The binder covered a patch on the dTTP/UTP pyrophosphatase of Acetobacteraceae where a helix and a neighbouring strand presented proline, leucine and isoleucine among polar and charged side chains. The binder was a nanobody of 117 residues, numbered here sequentially rather than by an antibody scheme. All structures and binding effects were computed, and none was measured.

Target sequence: MHHSSFLLENSDFPITLASASPRRLQLLEQIGINPEKIVHPRINETPQKKELPRQYVQRLAQEKLSAGRELSLESPMILAADTVAAAGRRILNKTKDVKIAEKQLRLLSGRRHRVYTAVILYNAKTQRISSRLVCTIVHFSRLTDKQLFSYLETDEWKDKAGSYAIQGYAASFIKSINGSYSNVVGLPLFETAQLIRGQGLIP

Starting nanobody: QWQLVESGGGLVQAGGSLRLSCTASGFTVSDFLMGWYRQTAGNEREWVAYITRRGDTLYADSVKGRFTISRDNAKNTVYLQMNSLKPEDTAVYYCAAYNFYEGFESWGQGTPVTVSS

Computed backbone of the complex, before any changes:
């Protein structure tokens, strides 16, 4: 049996996950939250001119929530999130283009960068929106050309903010993090659990 | 050698049915989040269904009530039963396996489905 009595459970309070990210589904399952429904909101993810990374991620999370509400009008709770990697003011969007990924990884090489996630929970009964903005600092080692080329030959970087996945081979490039590991993966589980508990549904 | 092999695609009339299969080798499907996606030419892959490690099933609204995802652990196979097919369901269907705890993501080669009117 792989069950644990210490897991957070949501069986009495159905949650719709408004996210296209299977990572977020598995992260929620890690703490015992099993969404009853998933909707994939489609929004324009183009950064606005001069938009700062934290403004961008908050706007996208809000837009995903709004689109998710339209797709699931009967849901008692909707959870939406957005994650961005940023080098200073530069937003490092997910990409499938290896040339863009190389530029992003070279920019991260030997530097600290920030991973922001905005998490938003809508409670349809109270019509309240509760949110958290979480920042984690990630410190990359300097990448040799051989390391970079070898990493780009994998599929691990594709469609990931900053062109890396901390759970995979890129963990060998990361000297340290300051903040939430699950935030870097795609959903800060401590803050997400607090938002859910804040609904008064779990003692 | 981890592999996902899809089968069961083909040509079918609107209103008809097909069952897609996805057989895994090198890993156990019940340890993974398993899913089906589909793709039409010039578009991004569209999510269709998931079956979780616990066996919970989740569907895109466009297929809910018509498609059923299931798993046979003895055969290490995930199925997509597609009923009441529409021409809009025409696509290449892909099986995917996810275990993000270990950084695992794997895709099959796809099986084409054509629904004629």
């Amino acid at each position: 049996m792989h069950h644990s009595s210490f897991l957070l459970e949501n069986s009495d309070f159905p949650i719709t996950l408004a996210s296209a990210s299977p990572r977020r589904l598995q992260l929620l399952e890690q703490i015992g939250i099993n969404p009853e429904k998933i909707v994939h909101p489609r929004i324009n993810e183009t950064p606005q001119k001069k938009e700062l990374p934290r403004q961008y991620v908050q706007r996208l999370a809000q837009e995903k929530l709004s689109a998710g509400r339209e797709l699931s009008l009967e849901s008692p709770m909707i959870l939406a999130a957005d994650t961005v990697a940023a080098a200073g003011r530069r937003i490092l969007n997910k990409t499938k283009d290896v040339k863009i990924a190389e530029k992003q990884l070279r920019l991260l090489s030997g530097r600290r960068h920030r991973v922001y996630t905005a998490v938003i929970l809508y409670n349809a009964k109270t019509q309240r929106i509760s949110s958290r903005l979480v920042c984690t600092i990630v410190h990359f080692s300097r990448l040799t050309d051989k390391q970079l080329f070898s990493y780009l030959e994998t599929d691990e970087w594709k469609d990931k903010a900053g062109s890396y996945a901390i759970q995979g081979y890129a963990a060998s490039f990361i000297k340290s993090i300051n903040g939430s590991y699950s935030n870097v993966v795609g959903l800060p589980l401590f803050e997400t659990a607090q938002l859910i508990r804040g609904q008064g549904l779990i003692p | 050698q981890w592999q996902l092999v899809e089968s069961g695609g083909g040509l079918v009339q609107a209103g008809g049915s097909l069952r897609l299969s996805c057989t895994a080798s090198g890993f156990t499907v019940s340890d993974f989040l398993m899913g089906w996606y589909r793709q039409t030419a010039g578009n991004e892959r569209e999510w269709v269904a998931y079956i979780t490690r616990r066996g919970d099933t989740l569907y895109a609204d466009s297929v809910k009530g018509r498609f059923t995802i299931s798993r046979d652990n003895a055969k290490n196979t995930v199925y997509l039963q597609m009923n009441s097919l529409k021409p809009e369901d025409t696509a290449v269907y892909y099986c995917a396996a996810y275990n993000f705890y270990e950084g695992f993501e794997s895709w099959g080669q796809g099986t084409p489905v054509t629904v004629s009117s």

Each round made one or more mutations in the incumbent, the best nanobody so far. Mutated positions always belong to the binder, whose three variable loops are called CDR1, CDR2 and CDR3.

The first round combined L33F and R54K. L33 in CDR1 lay against the target's helix residues P22, L25 and Q26, while R54 in CDR2 touched the target's N34. The nanobody carrying both mutations was predicted to bind far worse than the incumbent. No reliable binding pose emerged, so contacts could not explain the loss.

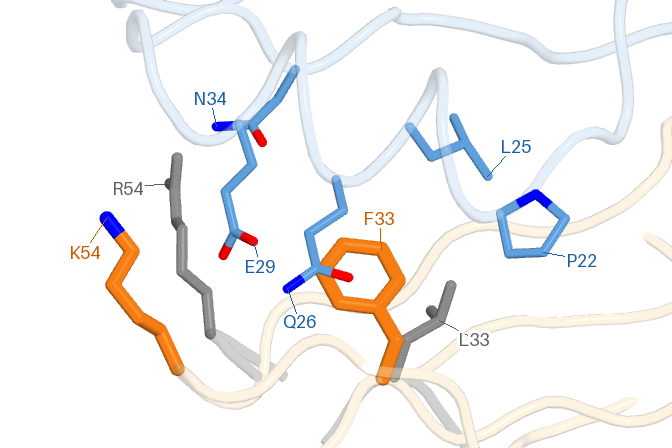
L33F and R54K near target P22, L25, Q26 and N34, with old side chains gray, new ones orange and target residues blue. The close-ups each come from a single predicted structure, whose polar contacts are dashed; the discussion ignores those that don't recur across predictions.

Round two tried L58F in CDR2, where leucine met the target's L25, K37 and I38. The computed verdict was a probable gain in affinity. Phenylalanine kept those partners, perhaps filling the space between helix and strand more fully, and binder R54 reached the target's N10. L58F was carried forward.

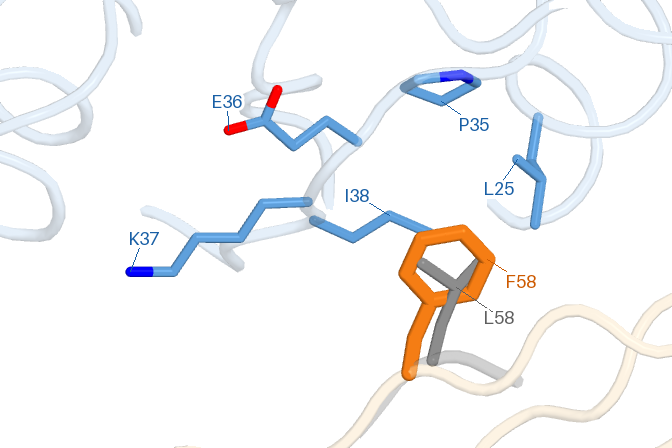
L58F beside target L25, K37 and I38.

Round three, F58G, removed that ring from the target's L25, K37 and I38. For this variant, the modelled interface bound far worse, and no dependable pose was found. Glycine has no side chain, so it probably left the nonpolar patch uncovered and may also have loosened the backbone.

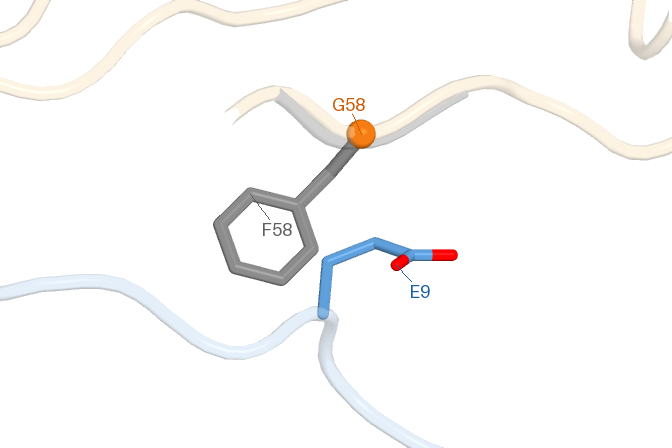
F58G and target E9, with the old binder laid onto the new pose.

Round four paired Y50R with N99L. Y50 in CDR2 rested on the target's P22, L25 and I38, whereas N99 in CDR3 only grazed its Q26. Put simply, the pair was predicted to make the nanobody stick far less tightly. The binder could not be placed with confidence. A charge against nonpolar residues was a plausible cause, though neither mutation was tested alone.

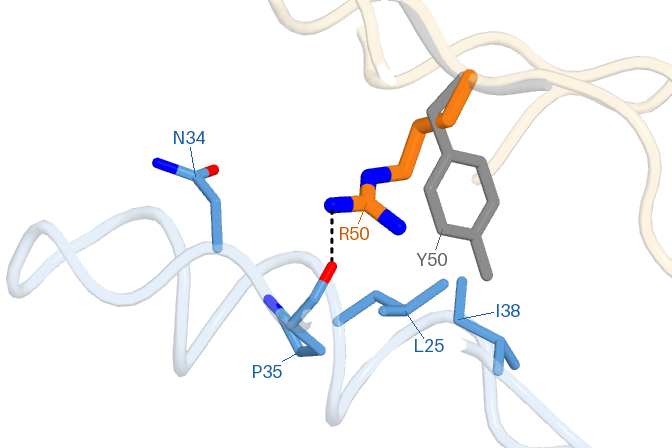
Y50R with target L25, N34, P35 and I38, the old binder laid onto the new pose.

Round five changed only that tyrosine, through Y50E. Predicted affinity worsened sharply. Glutamate merely brushed the target's L25, I38 and H40, and binder Y98 and F100 lost their backbone hydrogen bonds to the target's Q26. A small charged group was probably a poor substitute for a ring on this greasy surface.

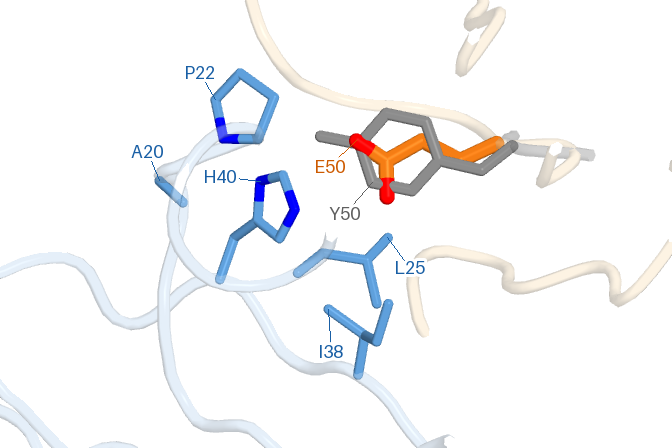
Y50E near target P22, L25, I38 and H40.

Round six brought R53S, F58I and Y98S. R53 skimmed the target's E29, F58 covered its L25, K37 and I38, and Y98 met its P22 and Q26. The binder carrying all three fell far short of the incumbent in computed binding. It had no trustworthy pose; losing two aromatic rings may have mattered, but the effects could not be separated.

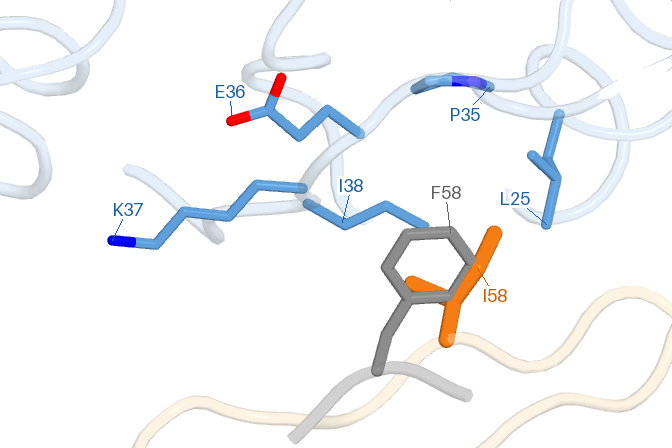
F58I beside target L25, K37 and I38.

Round seven combined L33F, R54Y and E102D. L33 sat on the target helix, R54 touched the target's N10 and N34 and formed a salt bridge with its D12, and E102 grazed its Q167. The prediction read as a large loss in affinity. The pose shifted: F33 kept the helix contacts, Y54 met the target's H2 and H3, and D102 made only glancing contact. Either new ring could have displaced the binder.

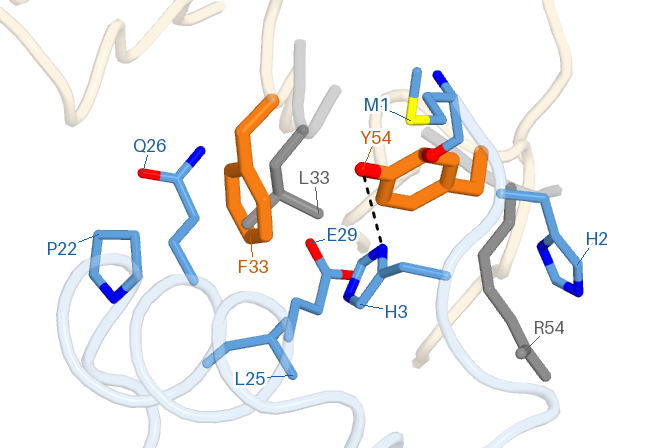
R54Y and L33F with target H2, H3, P22, L25 and Q26.

Round eight introduced Y50L, R54L and Y98I, replacing residues that touched, respectively, the target's nonpolar patch, its N10, D12 and N34, and its P22 and Q26. The interface of this variant was expected to bind far worse. No convincing pose remained. All three replacements were hydrophobic, which suggested that greasiness alone was not enough.

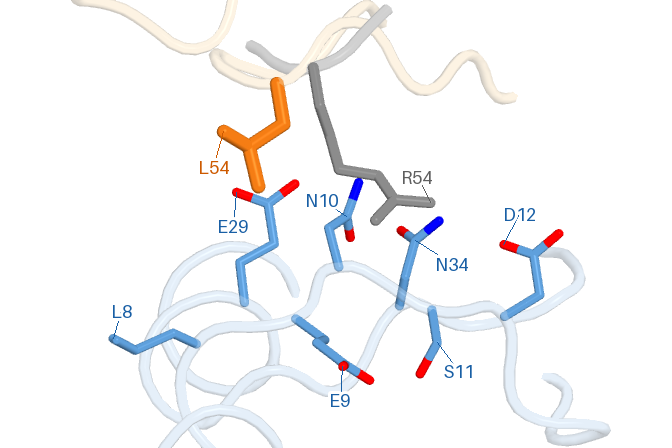
R54L near target N10, D12, E29 and N34.

Round nine tried Y50F and Y98W, at the tyrosine over the target's P22, L25 and I38 and the one beside its P22 and Q26. In short, the modelled nanobody stuck more tightly. Both new rings kept the old partners, and F50 and the binder's framework residue W47 also reached the target's A20. Broader nonpolar contact may have helped, though neither mutation could be credited alone. Both entered the incumbent.

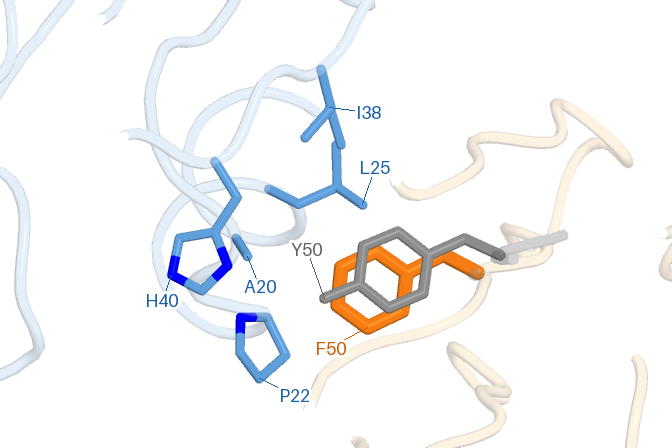
Y50F among target A20, P22, L25 and I38.

Round ten paired F58W with E102H. F58 now lay against the target's L25, P35, K37 and I38, and E102 still skimmed its Q167. Computed affinity worsened. W58 added contact with the target's N34 and a hydrogen bond to the backbone of its P35, while binder R54 lost hold of N34 and H102 stayed marginal. These contacts did not readily explain the decline.

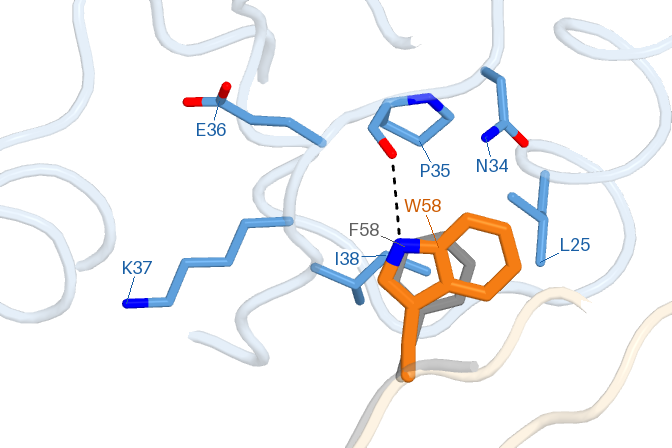
F58W beside target N34, P35, K37 and I38.

Round eleven combined F50Y, F100R and F104L. F50 covered the target's A20, P22, L25 and I38. F100 lay against the target's P22, R23 and Q26, with backbone hydrogen bonds to Q26 and Q167, and F104 had no steady partner. The nanobody carrying these mutations outperformed the incumbent in predicted binding. Y50 hydrogen-bonded to the target's H40, R100 kept only the bond to Q167, L104 met the target's E156, and binder D61 formed a salt bridge with the target's K37. Together these gains may have outweighed the lost helix contacts, and all three mutations were kept.

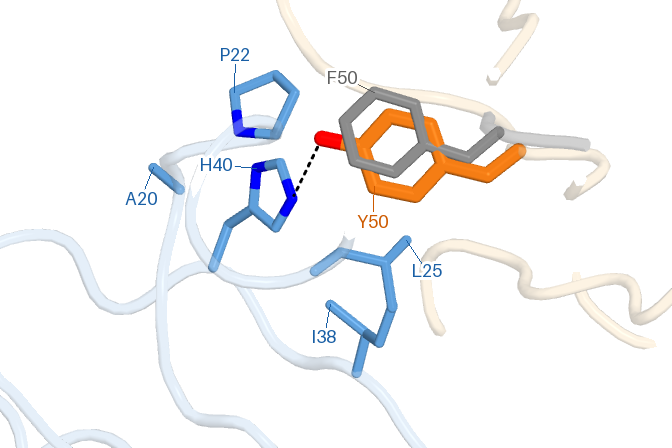
F50Y near target L25, I38 and H40.

Round twelve tested W98R, where tryptophan leaned on the target's P22 and made a backbone hydrogen bond to its Q26. The computed verdict was a large loss in affinity. Arginine still touched P22, but the Q26 bond vanished, as did the bond from binder Y50 to target H40. Proline often stacks well against aromatic rings, which a flexible, charged chain probably imitated poorly.

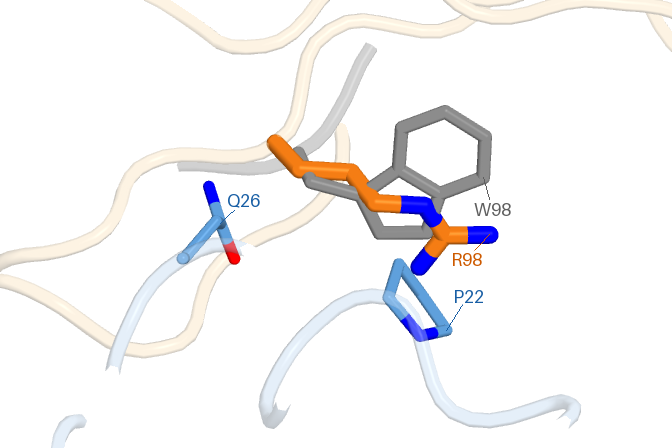
W98R beside target P22 and Q26.

Round thirteen, R54Q, replaced the arginine that bridged to the target's D12 and touched its N34. The modelled interface bound about as well as before, and the incumbent stayed. Glutamine instead met the target's E29, adding a backbone hydrogen bond. The salt bridge therefore seemed replaceable.

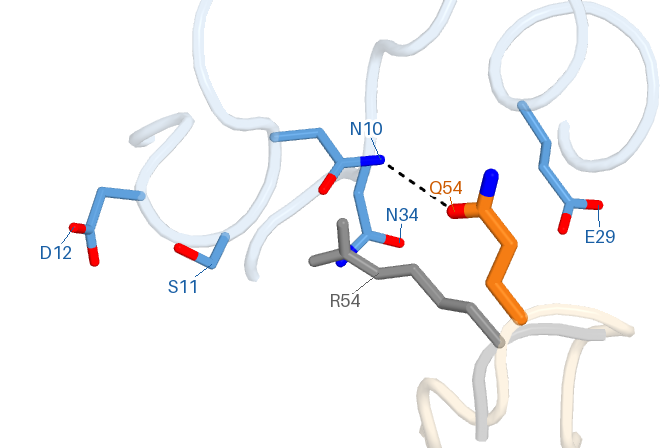
R54Q near target D12, E29 and N34.

Round fourteen applied L33F and R54K to the current incumbent, where L33 sat on the target helix and R54 paired with the target's D12. Put simply, the binder was predicted to stick far less tightly. F33 kept its helix partners, K54 lost the salt bridge, and binder W98 lost its bond to the target's Q26. Since position 54 had tolerated glutamine, bulk at 33 was the likelier cause, though this pair could not prove it.

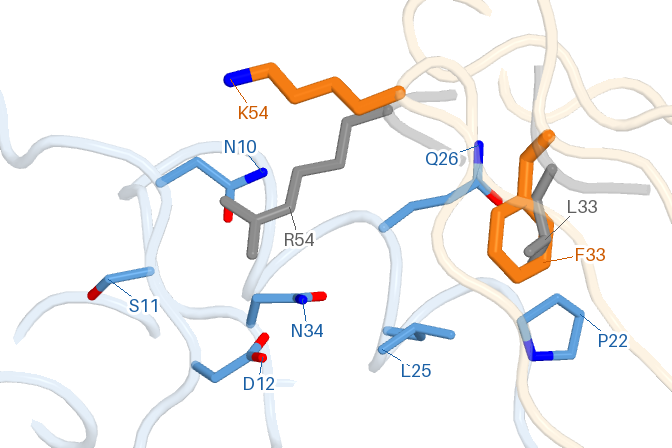
L33F and R54K with target N10, D12, P22, L25 and Q26.

Round fifteen tried R53T and L104D, at residues resting on the target's E29 and E156, respectively. Predicted affinity dropped. Neither replacement held a steady contact, and binder D61 lost its salt bridge to the target's K37. Removing a positive charge near one glutamate and adding a negative charge near another could each have hurt.

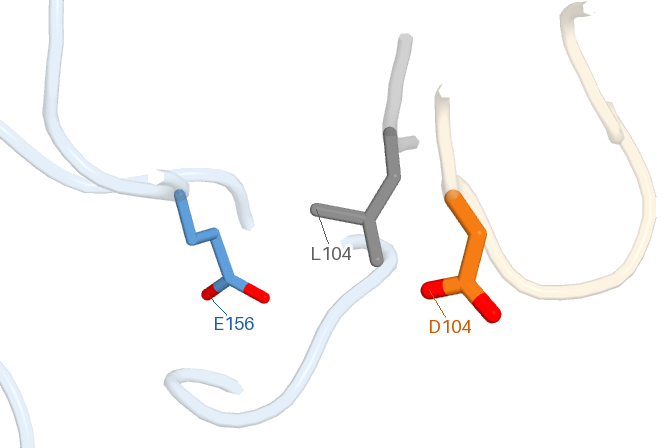
L104D and target E156.

Round sixteen combined Y50F, R54K and F58L. Y50 hydrogen-bonded to the target's H40, R54 bridged to its D12, and F58 covered its P35, K37 and I38. The binder carrying this set greatly underperformed the incumbent in modelled binding. F50 and L58 still met the nonpolar patch, but both polar links disappeared, along with binder D61's salt bridge. Several losses probably added up, including the reversal of round two.

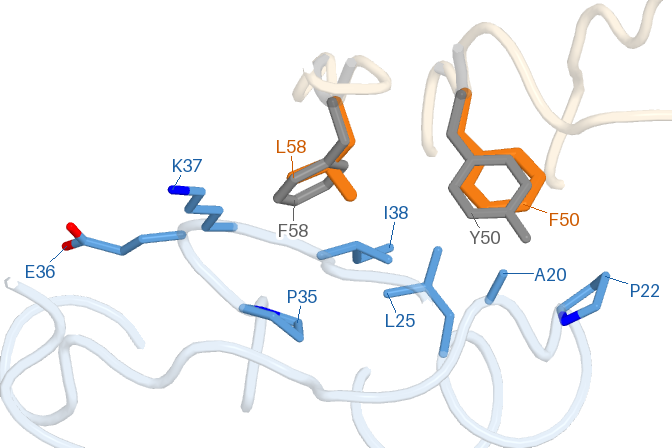
Y50F and F58L among target P22, L25, K37 and I38.

Round seventeen tested L33Y, at the leucine against the target's P22, L25 and Q26. The prediction pointed to a large loss in affinity, with no reliable pose. As with every variant containing F33, a ring may have been too bulky for this spot on the helix.

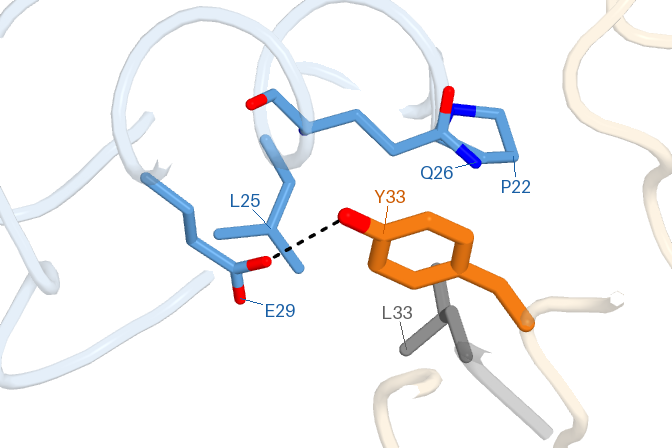
L33Y near target P22, L25, Q26 and E29.

The best design overall was the incumbent from round eleven, which was predicted to bind far better than the start. It carried L58F, Y98W, F100R and F104L, with position 50 back at tyrosine.

Final nanobody: QWQLVESGGGLVQAGGSLRLSCTASGFTVSDFLMGWYRQTAGNEREWVAYITRRGDTFYADSVKGRFTISRDNAKNTVYLQMNSLKPEDTAVYYCAAWNRYEGLESWGQGTPVTVSS

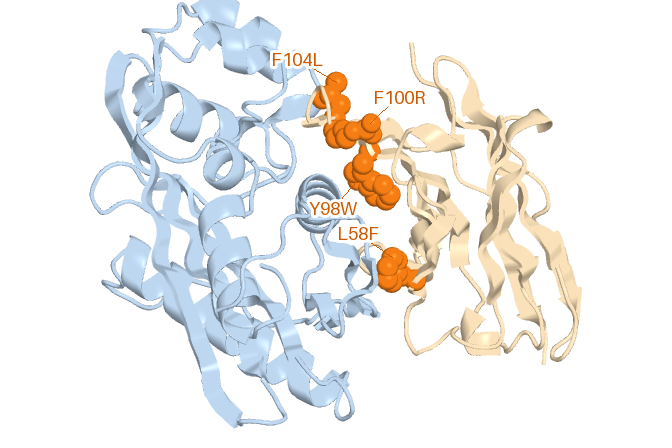
The whole final complex, with the target pale blue, the binder pale orange and side chains that differ from the start as orange spheres.

Against this target, the predictions favored a binder that covered the helix and strand through positions 33, 50, 58 and 98, supported by framework W47 on the target's I38 and H40 and by D61 opposite its K37. They favored leucine at 33, tyrosine or phenylalanine at 50, phenylalanine at 58, and an aromatic ring at 98, tryptophan in the best design. At the edges, position 54 accepted arginine or glutamine, while R53, R100 and L104 had support only from combined mutations. The predictions argued against rings at 33, charges at 50 or 98, smaller side chains at 58 and, more tentatively, an acid facing the target's E156.